# Mutating a minibinder against a HIRAN domain-containing protein

The target is a HIRAN domain-containing protein.

Target sequence: MEEKRYFAIVCLNSYFGAKILKPGMNLVLKKEPENEFDAEAIGVYLEPVGKVGYVANSIHTVPRGCCSAGRLYDHFNEQAYGVVRFVLENTAIAEFWEEKPPKSYGQEQELLIIVKSNI

Starting binder: GVSLEELIKRAMKFKKEGLAEVEVVKNKDGDPYVVFFLKIKISEEIRKVWYKYLDKIAKAKSEEEKNELSMQMLEELLEVAARQ

Predicted starting complex, target first:
């Protein structure tokens, strides 16, 4: 059994904030090789919402015990996964999965729907 | 079609029973969104509705279309949940 790797999700407030995340949610990780600011950038996606943040990749943002985006980058080709474990005020911690996690692992009895308000 | 305000009213009935949460969030541009967390039984009918709309949303060609599909998904999920 492989040792589990963890990562921090940052830039949440540049999208929908931490309120959209709950422990147990499944995430999709996608590389952004054309990112002008970070060649190792890994975007974090939450279905059906879309992009919700980035994997932390700065010495100042990567918490102790978490892998940076750079440390995860070579563990997958196009797509990897995460399972949310802790949600904090401005960040969240997730488990890293190279392949889609089993449905029962990280499975939620909650369904998320998001709708733009015109009010 | 059913308005967002009506969908919020329906979801709030579920919230009173502990079967939903409703939150308001904003995107990077300050546009408000309503987030619905449905804590309902995931029956086969619910699963079929969910994945049908996930597929449609993934294929949608505009943000307006994605939003319309999201509202339709919510309406169908709430209708199925109400009769479970």
């Amino acid at each position: 059994m492989e040792e589990k790797r963890y990562f921090a999700i940052v830039c949440l407030n540049s999208y929908f904030g931490a309120k959209i995340l709950k422990p147990g949610m499944n995430l999709v990780l996608k590389k952004e090789p054309e990112n002008e600011f970070d060649a190792e950038a890994i975007g974090v996606y939450l279905e059906p919402v879309g992009k919700v943040g980035y994997v932390a990749n700065s010495i100042h943002t990567v918490p102790r015990g978490c892998c940076s985006a750079g440390r995860l980058y070579d563990h997958f080709n196009e797509q990897a996964y995460g399972v949310v474990r802790f949600v904090l005020e401005n960040t969240a911690i997730a488990e890293f999965w190279e392949e889609k996690p089993p449905k029962s692992y990280g499975q939620e009895q909650e369904l998320l729907i998001i709708v733009k308000s015109n009010i | 079609g059913v308005s967002l305000e009506e969908l919020i009213k329906r979801a709030m009935k579920f919230k009173k029973e502990g079967l939903a949460e409703v939150e308001v969030v904003k995107n990077k541009d300050g546009d408000p969104y309503v987030v619905f967390f449905l804590k309902i039984k995931i029956s086969e009918e619910i699963r079929k509705v969910w994945y049908k709309y996930l597929d449609k949303i993934a294929k949608a060609k505009s943000e307006e279309e994605k939003n319309e599909l999201s509202m339709q998904m919510l309406e169908e999920l709430l209708e199925v949940a109400a009769r479970q």

All structures and binding effects described here are computed, not measured.

1. What happens on mutating the binder's lysine 26 to valine, lysine 28 to leucine and leucine 54 to asparagine? The design scores far below the starting binder, which remains the baseline. Originally, Lys28 makes a backbone hydrogen bond with target Tyr15, and Leu54 rests against target Glu47 and Pro48. Polar asparagine may suit that patch poorly, but the new complex cannot be modelled reliably.

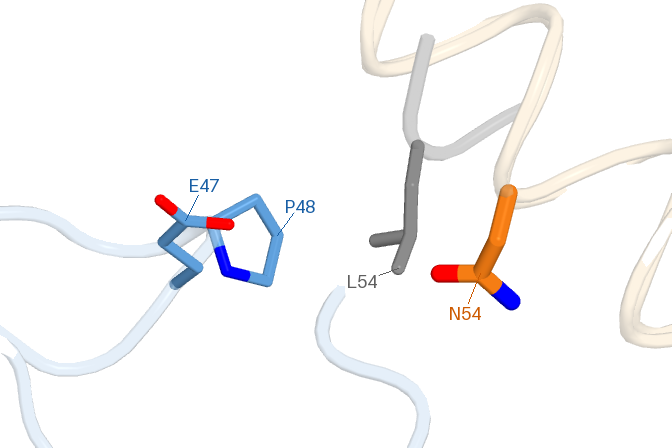
Leucine 54 to asparagine beside target Glu47 and Pro48, with the old side chain gray, the new one orange and target residues blue. Dashes in these pictures mark polar contacts in a single prediction; the text goes by what most predictions agree on, which may be fewer bonds.

2. What about valine 35 to alanine with lysine 41 to tyrosine? Predicted affinity increases, and this design becomes the baseline. Both positions lie in the binder's second strand. Ala35 gives up target Leu112 but keeps Ile114, while Tyr41 reaches target Gly106 and Gln107, where lysine had no lasting contact. Binder Ile40 and Ile42 gain backbone hydrogen bonds to target Gln109 and Gly106. The longer strand pairing may explain the gain, though neither mutation is tested alone.

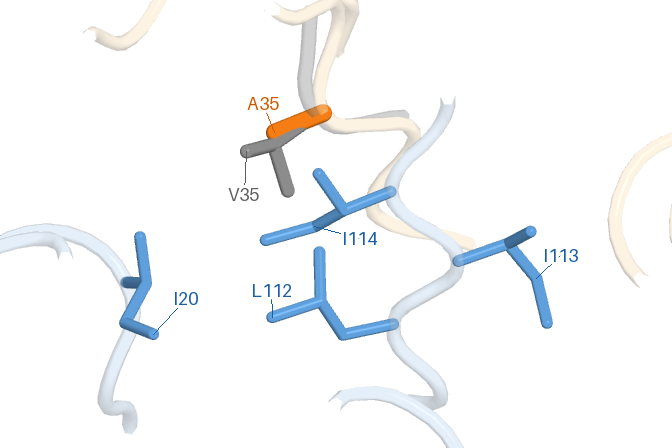
Valine 35 to alanine, with target Ile20, Leu112, Ile113 and Ile114.

3. How do lysine 28 to leucine, phenylalanine 37 to isoleucine and leucine 38 to tyrosine fare? The design ranks far worse and is dropped. In the baseline, Phe37 nestles among target Ile20, Lys22, Met25 and Leu112. Isoleucine may fit this largely hydrophobic patch less well, but with no dependable placement for the mutant, that is a guess.

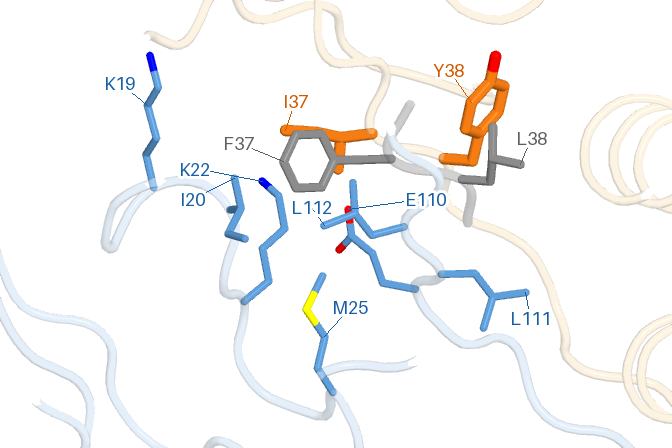
Phenylalanine 37 to isoleucine and leucine 38 to tyrosine, overlaid on the baseline pose near target Ile20, Met25, Leu111 and Leu112.

4. What follows from proline 32 to isoleucine, phenylalanine 37 to glutamine and lysine 39 to serine? By the model, this design is far less likely to bind, so the baseline stays. All three sit in the pairing strand, where Pro32 meets target Ser117 and Lys39 meets target Glu108. No convincing complex emerges, and losing the Phe37 ring is again one possible cause.

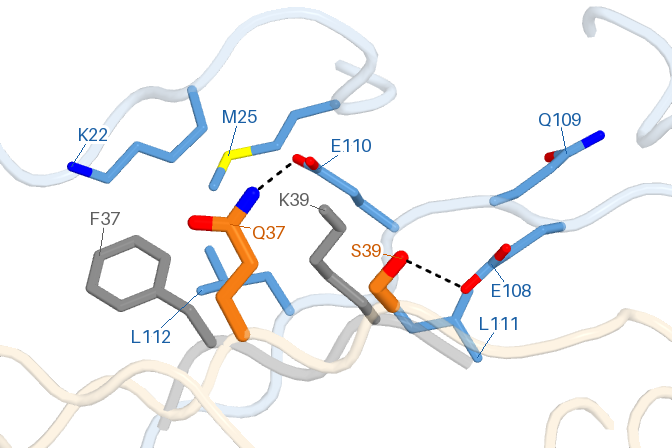
Phenylalanine 37 to glutamine and lysine 39 to serine, with target Lys22, Met25 and Glu108 through Leu112.

5. What do valine 24 to proline, tyrosine 33 to methionine and lysine 48 to arginine do? They are predicted to boost binding, and all enter the baseline. In the first strand, Val24 only grazes target Lys19, whereas the Pro24 backbone hydrogen-bonds to it. Met33 keeps tyrosine's contacts with target Ile114, Val115 and Lys116 but loses Phe16. Position 48 has no stable contact either way. The new bond or methionine's flexibility could account for the gain.

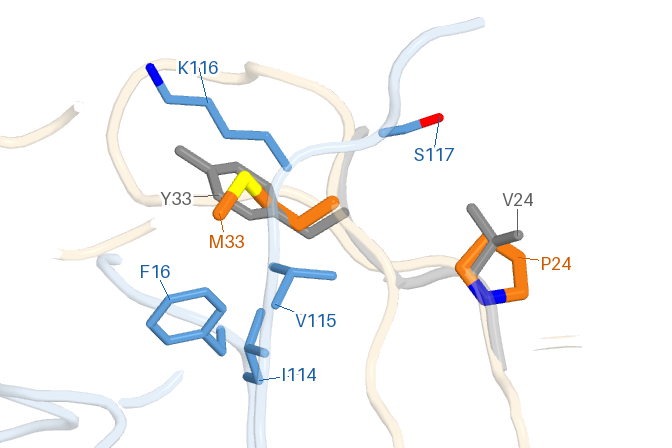
Tyrosine 33 to methionine and valine 24 to proline, with target Phe16 and Ile114 through Ser117.

6. How does lysine 39 to asparagine with leucine 54 to alanine compare? It scores below the baseline and is set aside. Position 39 only brushes the target with either residue. In the second helix, Ala54 still touches target Glu47 but no longer reaches Pro48, which suggests a cost to shortening this side chain.

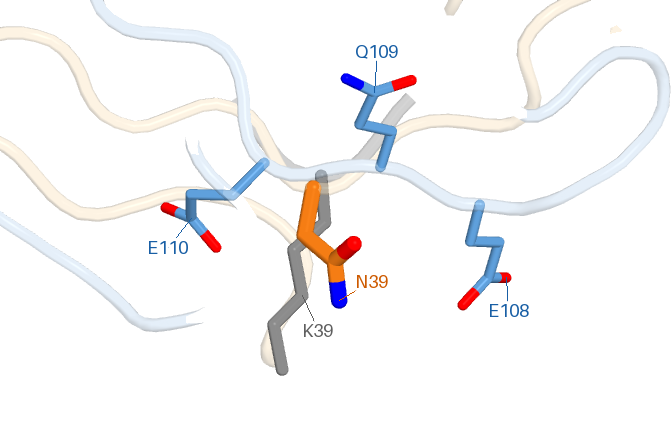
Lysine 39 to asparagine, with target Glu108, Gln109 and Glu110.

7. What is the effect of alanine 35 to valine plus isoleucine 42 to alanine? Predicted affinity decreases sharply, and neither is kept. Ile42 lies against target Gln109 and Leu111 and makes backbone bonds with target Gly106 and Gln107. Ala42 holds none of these, and binder Ile40 loses its backbone bond too. The larger side chain may pin down this end of the strand, although Val35 could share the blame.

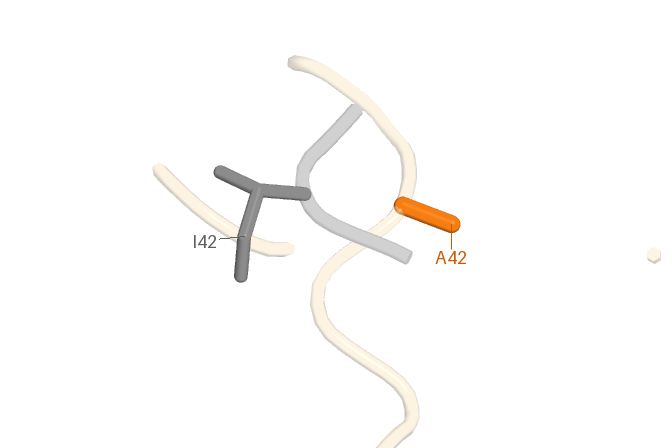
Isoleucine 42 to alanine, with the old binder overlaid on the new pose and no target residue close enough to draw.

8. What about valine 34 to isoleucine and tyrosine 51 to aspartate? The design ranks about level, leaving the baseline in place. Ile34, also branched and hydrophobic, preserves the backbone bond to target Val115 and the contact with target Ser117. Asp51 loses tyrosine's contact with target Lys103, which appears to matter little.

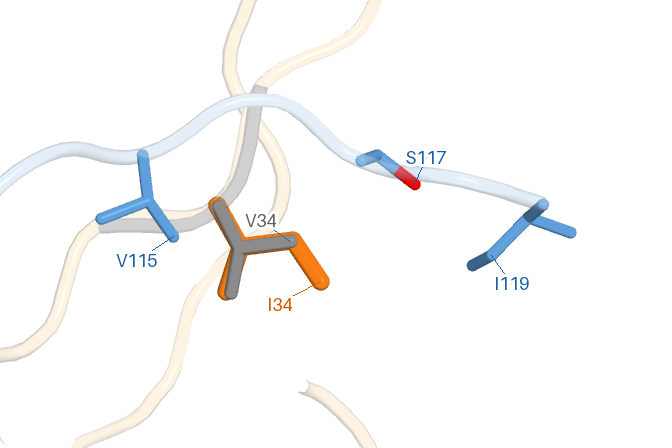
Valine 34 to isoleucine, with target Val115, Ser117 and Ile119.

9. How does the binder respond to lysine 16 to alanine and methionine 71 to lysine? Predicted affinity hardly moves, and the baseline stands. Position 16 has no persistent target contact. In the third helix, Lys71 leans on target Val115 as methionine does, presumably through the hydrocarbon part of its side chain.

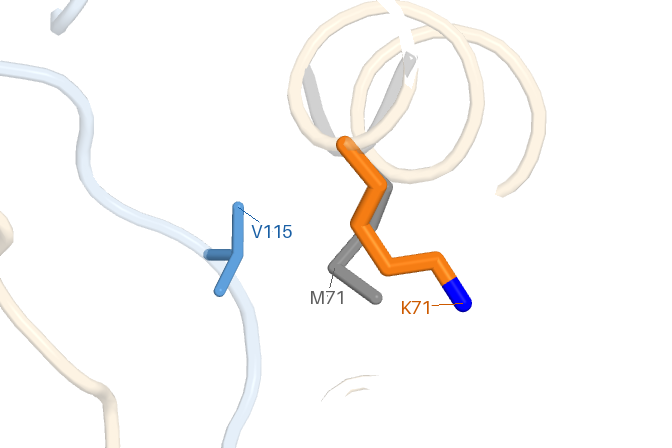
Methionine 71 to lysine, with target Val115.

10. What comes of phenylalanine 37 to tryptophan, leucine 38 to asparagine and arginine 47 to phenylalanine? They are predicted to diminish binding greatly and are discarded. Trp37 adds a hydrogen bond to the backbone of target Ile20 but loses target Met25. Asn38 retains the backbone bond to target Leu111, and Phe47 touches target Lys103 as well as Tyr105. An oversized ring at 37 or a polar residue at 38 may outweigh the added contacts.

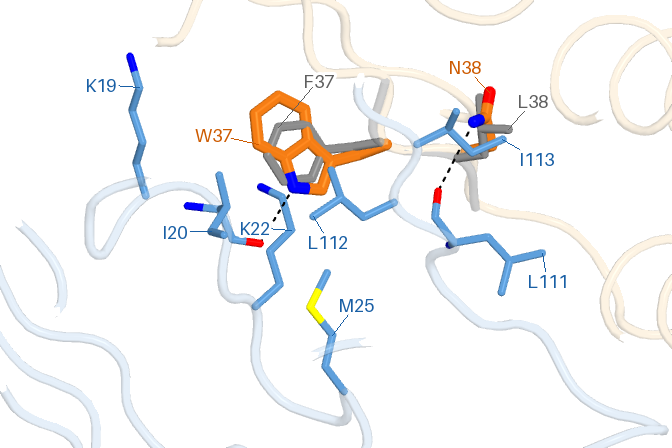
Phenylalanine 37 to tryptophan and leucine 38 to asparagine, with target Ile20, Lys22, Met25, Leu111 and Leu112.

11. Where do valine 25 to isoleucine, lysine 39 to tyrosine and tryptophan 50 to tyrosine leave the design? It scores far below the baseline and goes no further. Trp50 spans target Glu47, Pro48, Leu111 and Ile113, whereas Tyr50 rests only on Leu111 and hydrogen-bonds to the Glu47 backbone. Ile25 gains target Phe16 and Tyr39 settles against target Glu110, but these may not make up for the smaller ring.

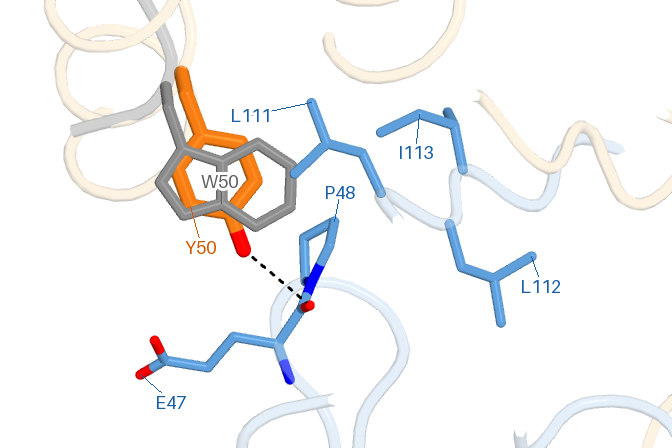
Tryptophan 50 to tyrosine, with target Glu47, Pro48 and Leu111 through Ile113.

12. What happens with valine 22 to leucine and serine 70 to alanine? The model finds binding about equally likely, so the baseline is unchanged. Position 22 makes no lasting contact, and position 70 only skims target Ile113 through Val115, before and after. A salt bridge appears between binder Glu23 and target Lys19, while binder Trp50 loses target Ile113.

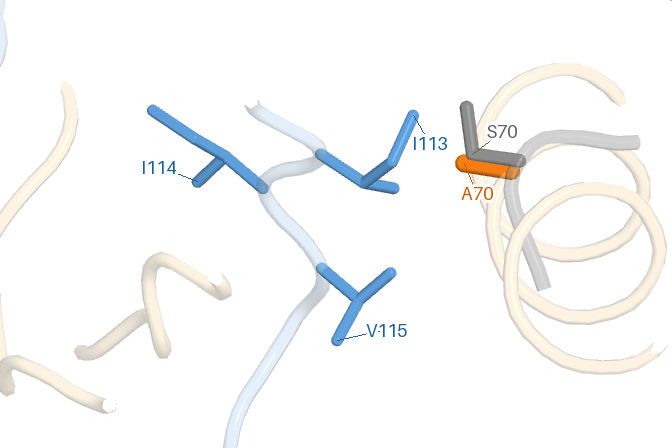
Serine 70 to alanine, with target Ile113, Ile114 and Val115.

13. And glutamate 23 to isoleucine, lysine 39 to asparagine and serine 70 to alanine? This design scores about even with the baseline and is not adopted. Ile23 gains contact with target Lys19, while positions 39 and 70 stay peripheral. The tolerance of Asn39 here hints that Ala54 is the costlier mutation in design 6.

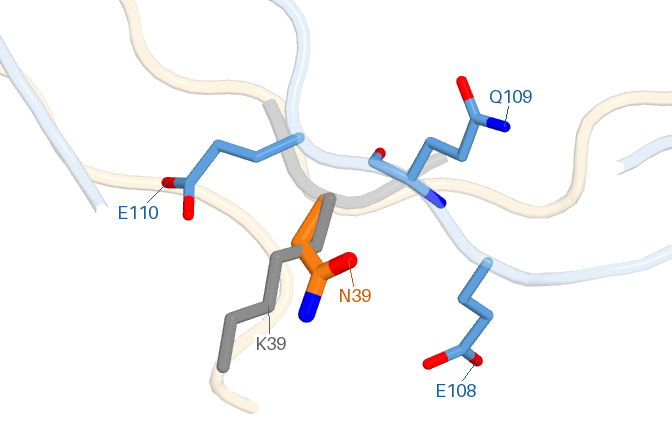
Lysine 39 to asparagine beside target Glu108, Gln109 and Glu110.

14. How do lysine 28 to glutamate, alanine 35 to isoleucine and leucine 38 to phenylalanine fare? Together they rank far worse, and the baseline holds. Ile35 touches target Ile20 and Leu112 in addition to Ile114, yet binder Phe36 and Trp50 lose contacts. Glu28 and Phe38 keep their predecessors' partners. Extra bulk at 35 or 38 may disturb the surrounding fit.

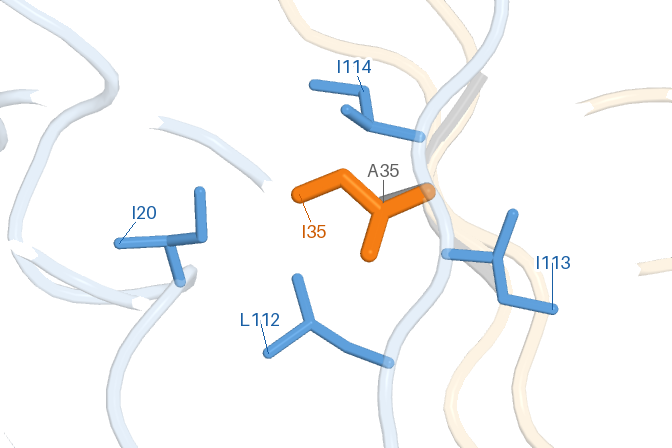
Alanine 35 to isoleucine, with target Ile20, Leu112, Ile113 and Ile114.

15. What do leucine 4 to glycine, valine 25 to arginine and leucine 54 to serine do? Predicted affinity decreases steeply, so none is retained. In the baseline, Leu4 meets target Ser117 and Asn118, and Val25 meets target Lys19 and Ile114. The mutant cannot be placed with confidence. Glycine may loosen the first helix, arginine may repel target Lys19, and serine may fall short of target Pro48.

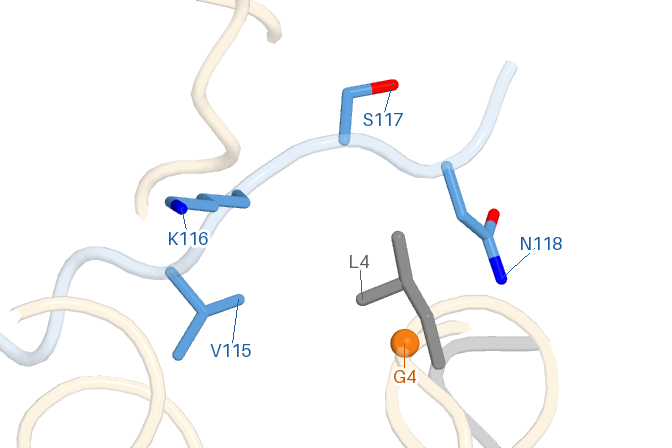
Leucine 4 to glycine, overlaid on the baseline pose near target Val115 through Asn118.

16. What follows from leucine 4 to alanine, leucine 19 to aspartate and valine 34 to lysine? Binding becomes far less likely, by the model, and the design is dropped. Baseline Val34 pairs with target Val115, while Leu19, in a loop, scarcely reaches target Glu108. Trading hydrophobic residues for small or charged ones could upset the fold or the interface, but there is no trustworthy complex to show which.

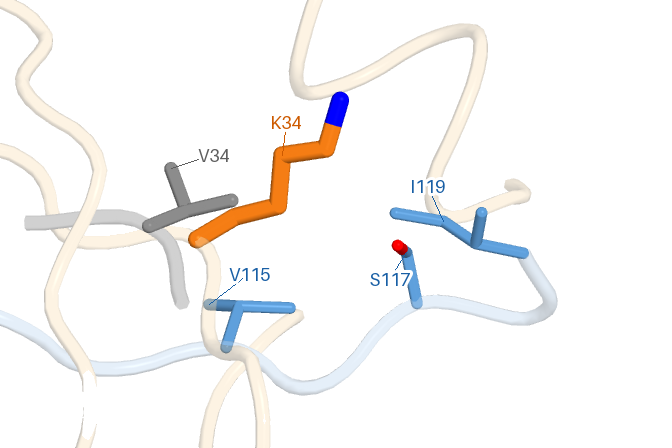
Valine 34 to lysine, with target Val115, Ser117 and Ile119.

17. How does glutamate 21 to threonine with leucine 77 to methionine compare? It ranks worse than the baseline and is not kept. Thr21 loses the salt bridge to target Lys22. Position 77 shifts from target Ile113 to Leu111, and binder Trp50 also leaves Ile113. Either the missing charge pair or the thinner cover over Ile113 could be responsible.

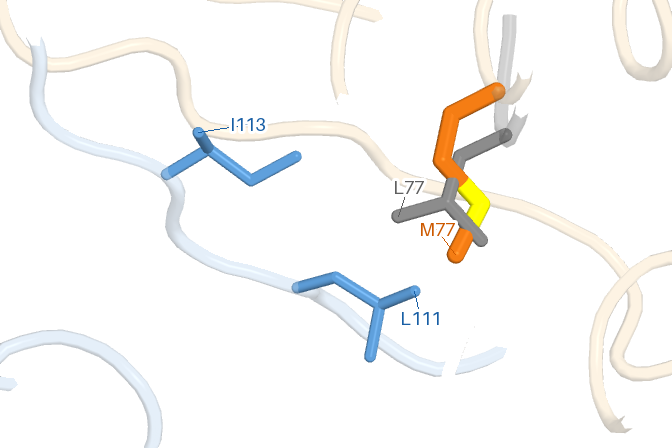
Leucine 77 to methionine, with target Leu111 and Ile113.

The best overall is design 5, which ranks far better than the start and has a confidently predicted interface. It carries valine 24 to proline, tyrosine 33 to methionine, valine 35 to alanine, lysine 41 to tyrosine and lysine 48 to arginine.

Final binder: GVSLEELIKRAMKFKKEGLAEVEPVKNKDGDPMVAFFLKIYISEEIRRVWYKYLDKIAKAKSEEEKNELSMQMLEELLEVAARQ

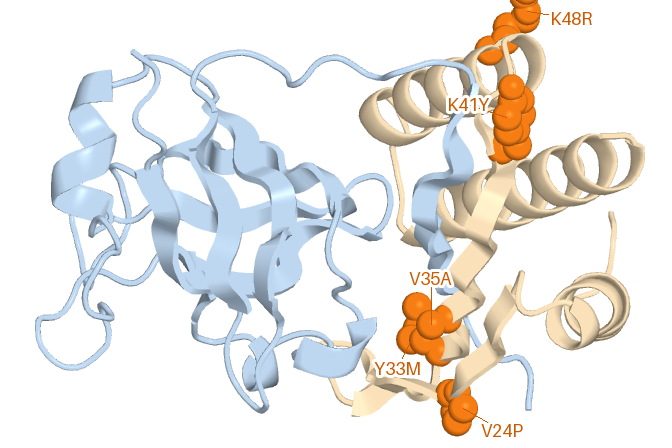
The final complex, with the target pale blue, the binder pale orange and side chains that differ from the start as orange spheres.

The predictions favor a binder whose residues 32 to 42 pair backbone to backbone with the target stretch from Gly106 to Ser117. Because the mutations come in groups, preferences at single positions are inferences. Along this strand they point to valine or isoleucine at 34, small alanine at 35, phenylalanine at 37, leucine at 38, and tyrosine and isoleucine at 41 and 42. Pro24 and Met33 are favored in combination.

Around the strand, the predictions favor large hydrophobic side chains, Trp50, Leu54 and Leu77, covering target Pro48, Leu111 and Ile113, and an acidic residue at 21 facing target Lys22. Binder positions 16, 22, 23, 51, 70 and 71 tolerate the substitutions tried. The changes to avoid are those found in poorly ranked designs: enlarging 35, replacing 37 or 38, shrinking 4, 42, 50 or 54, and putting positive charge at 25 or 34.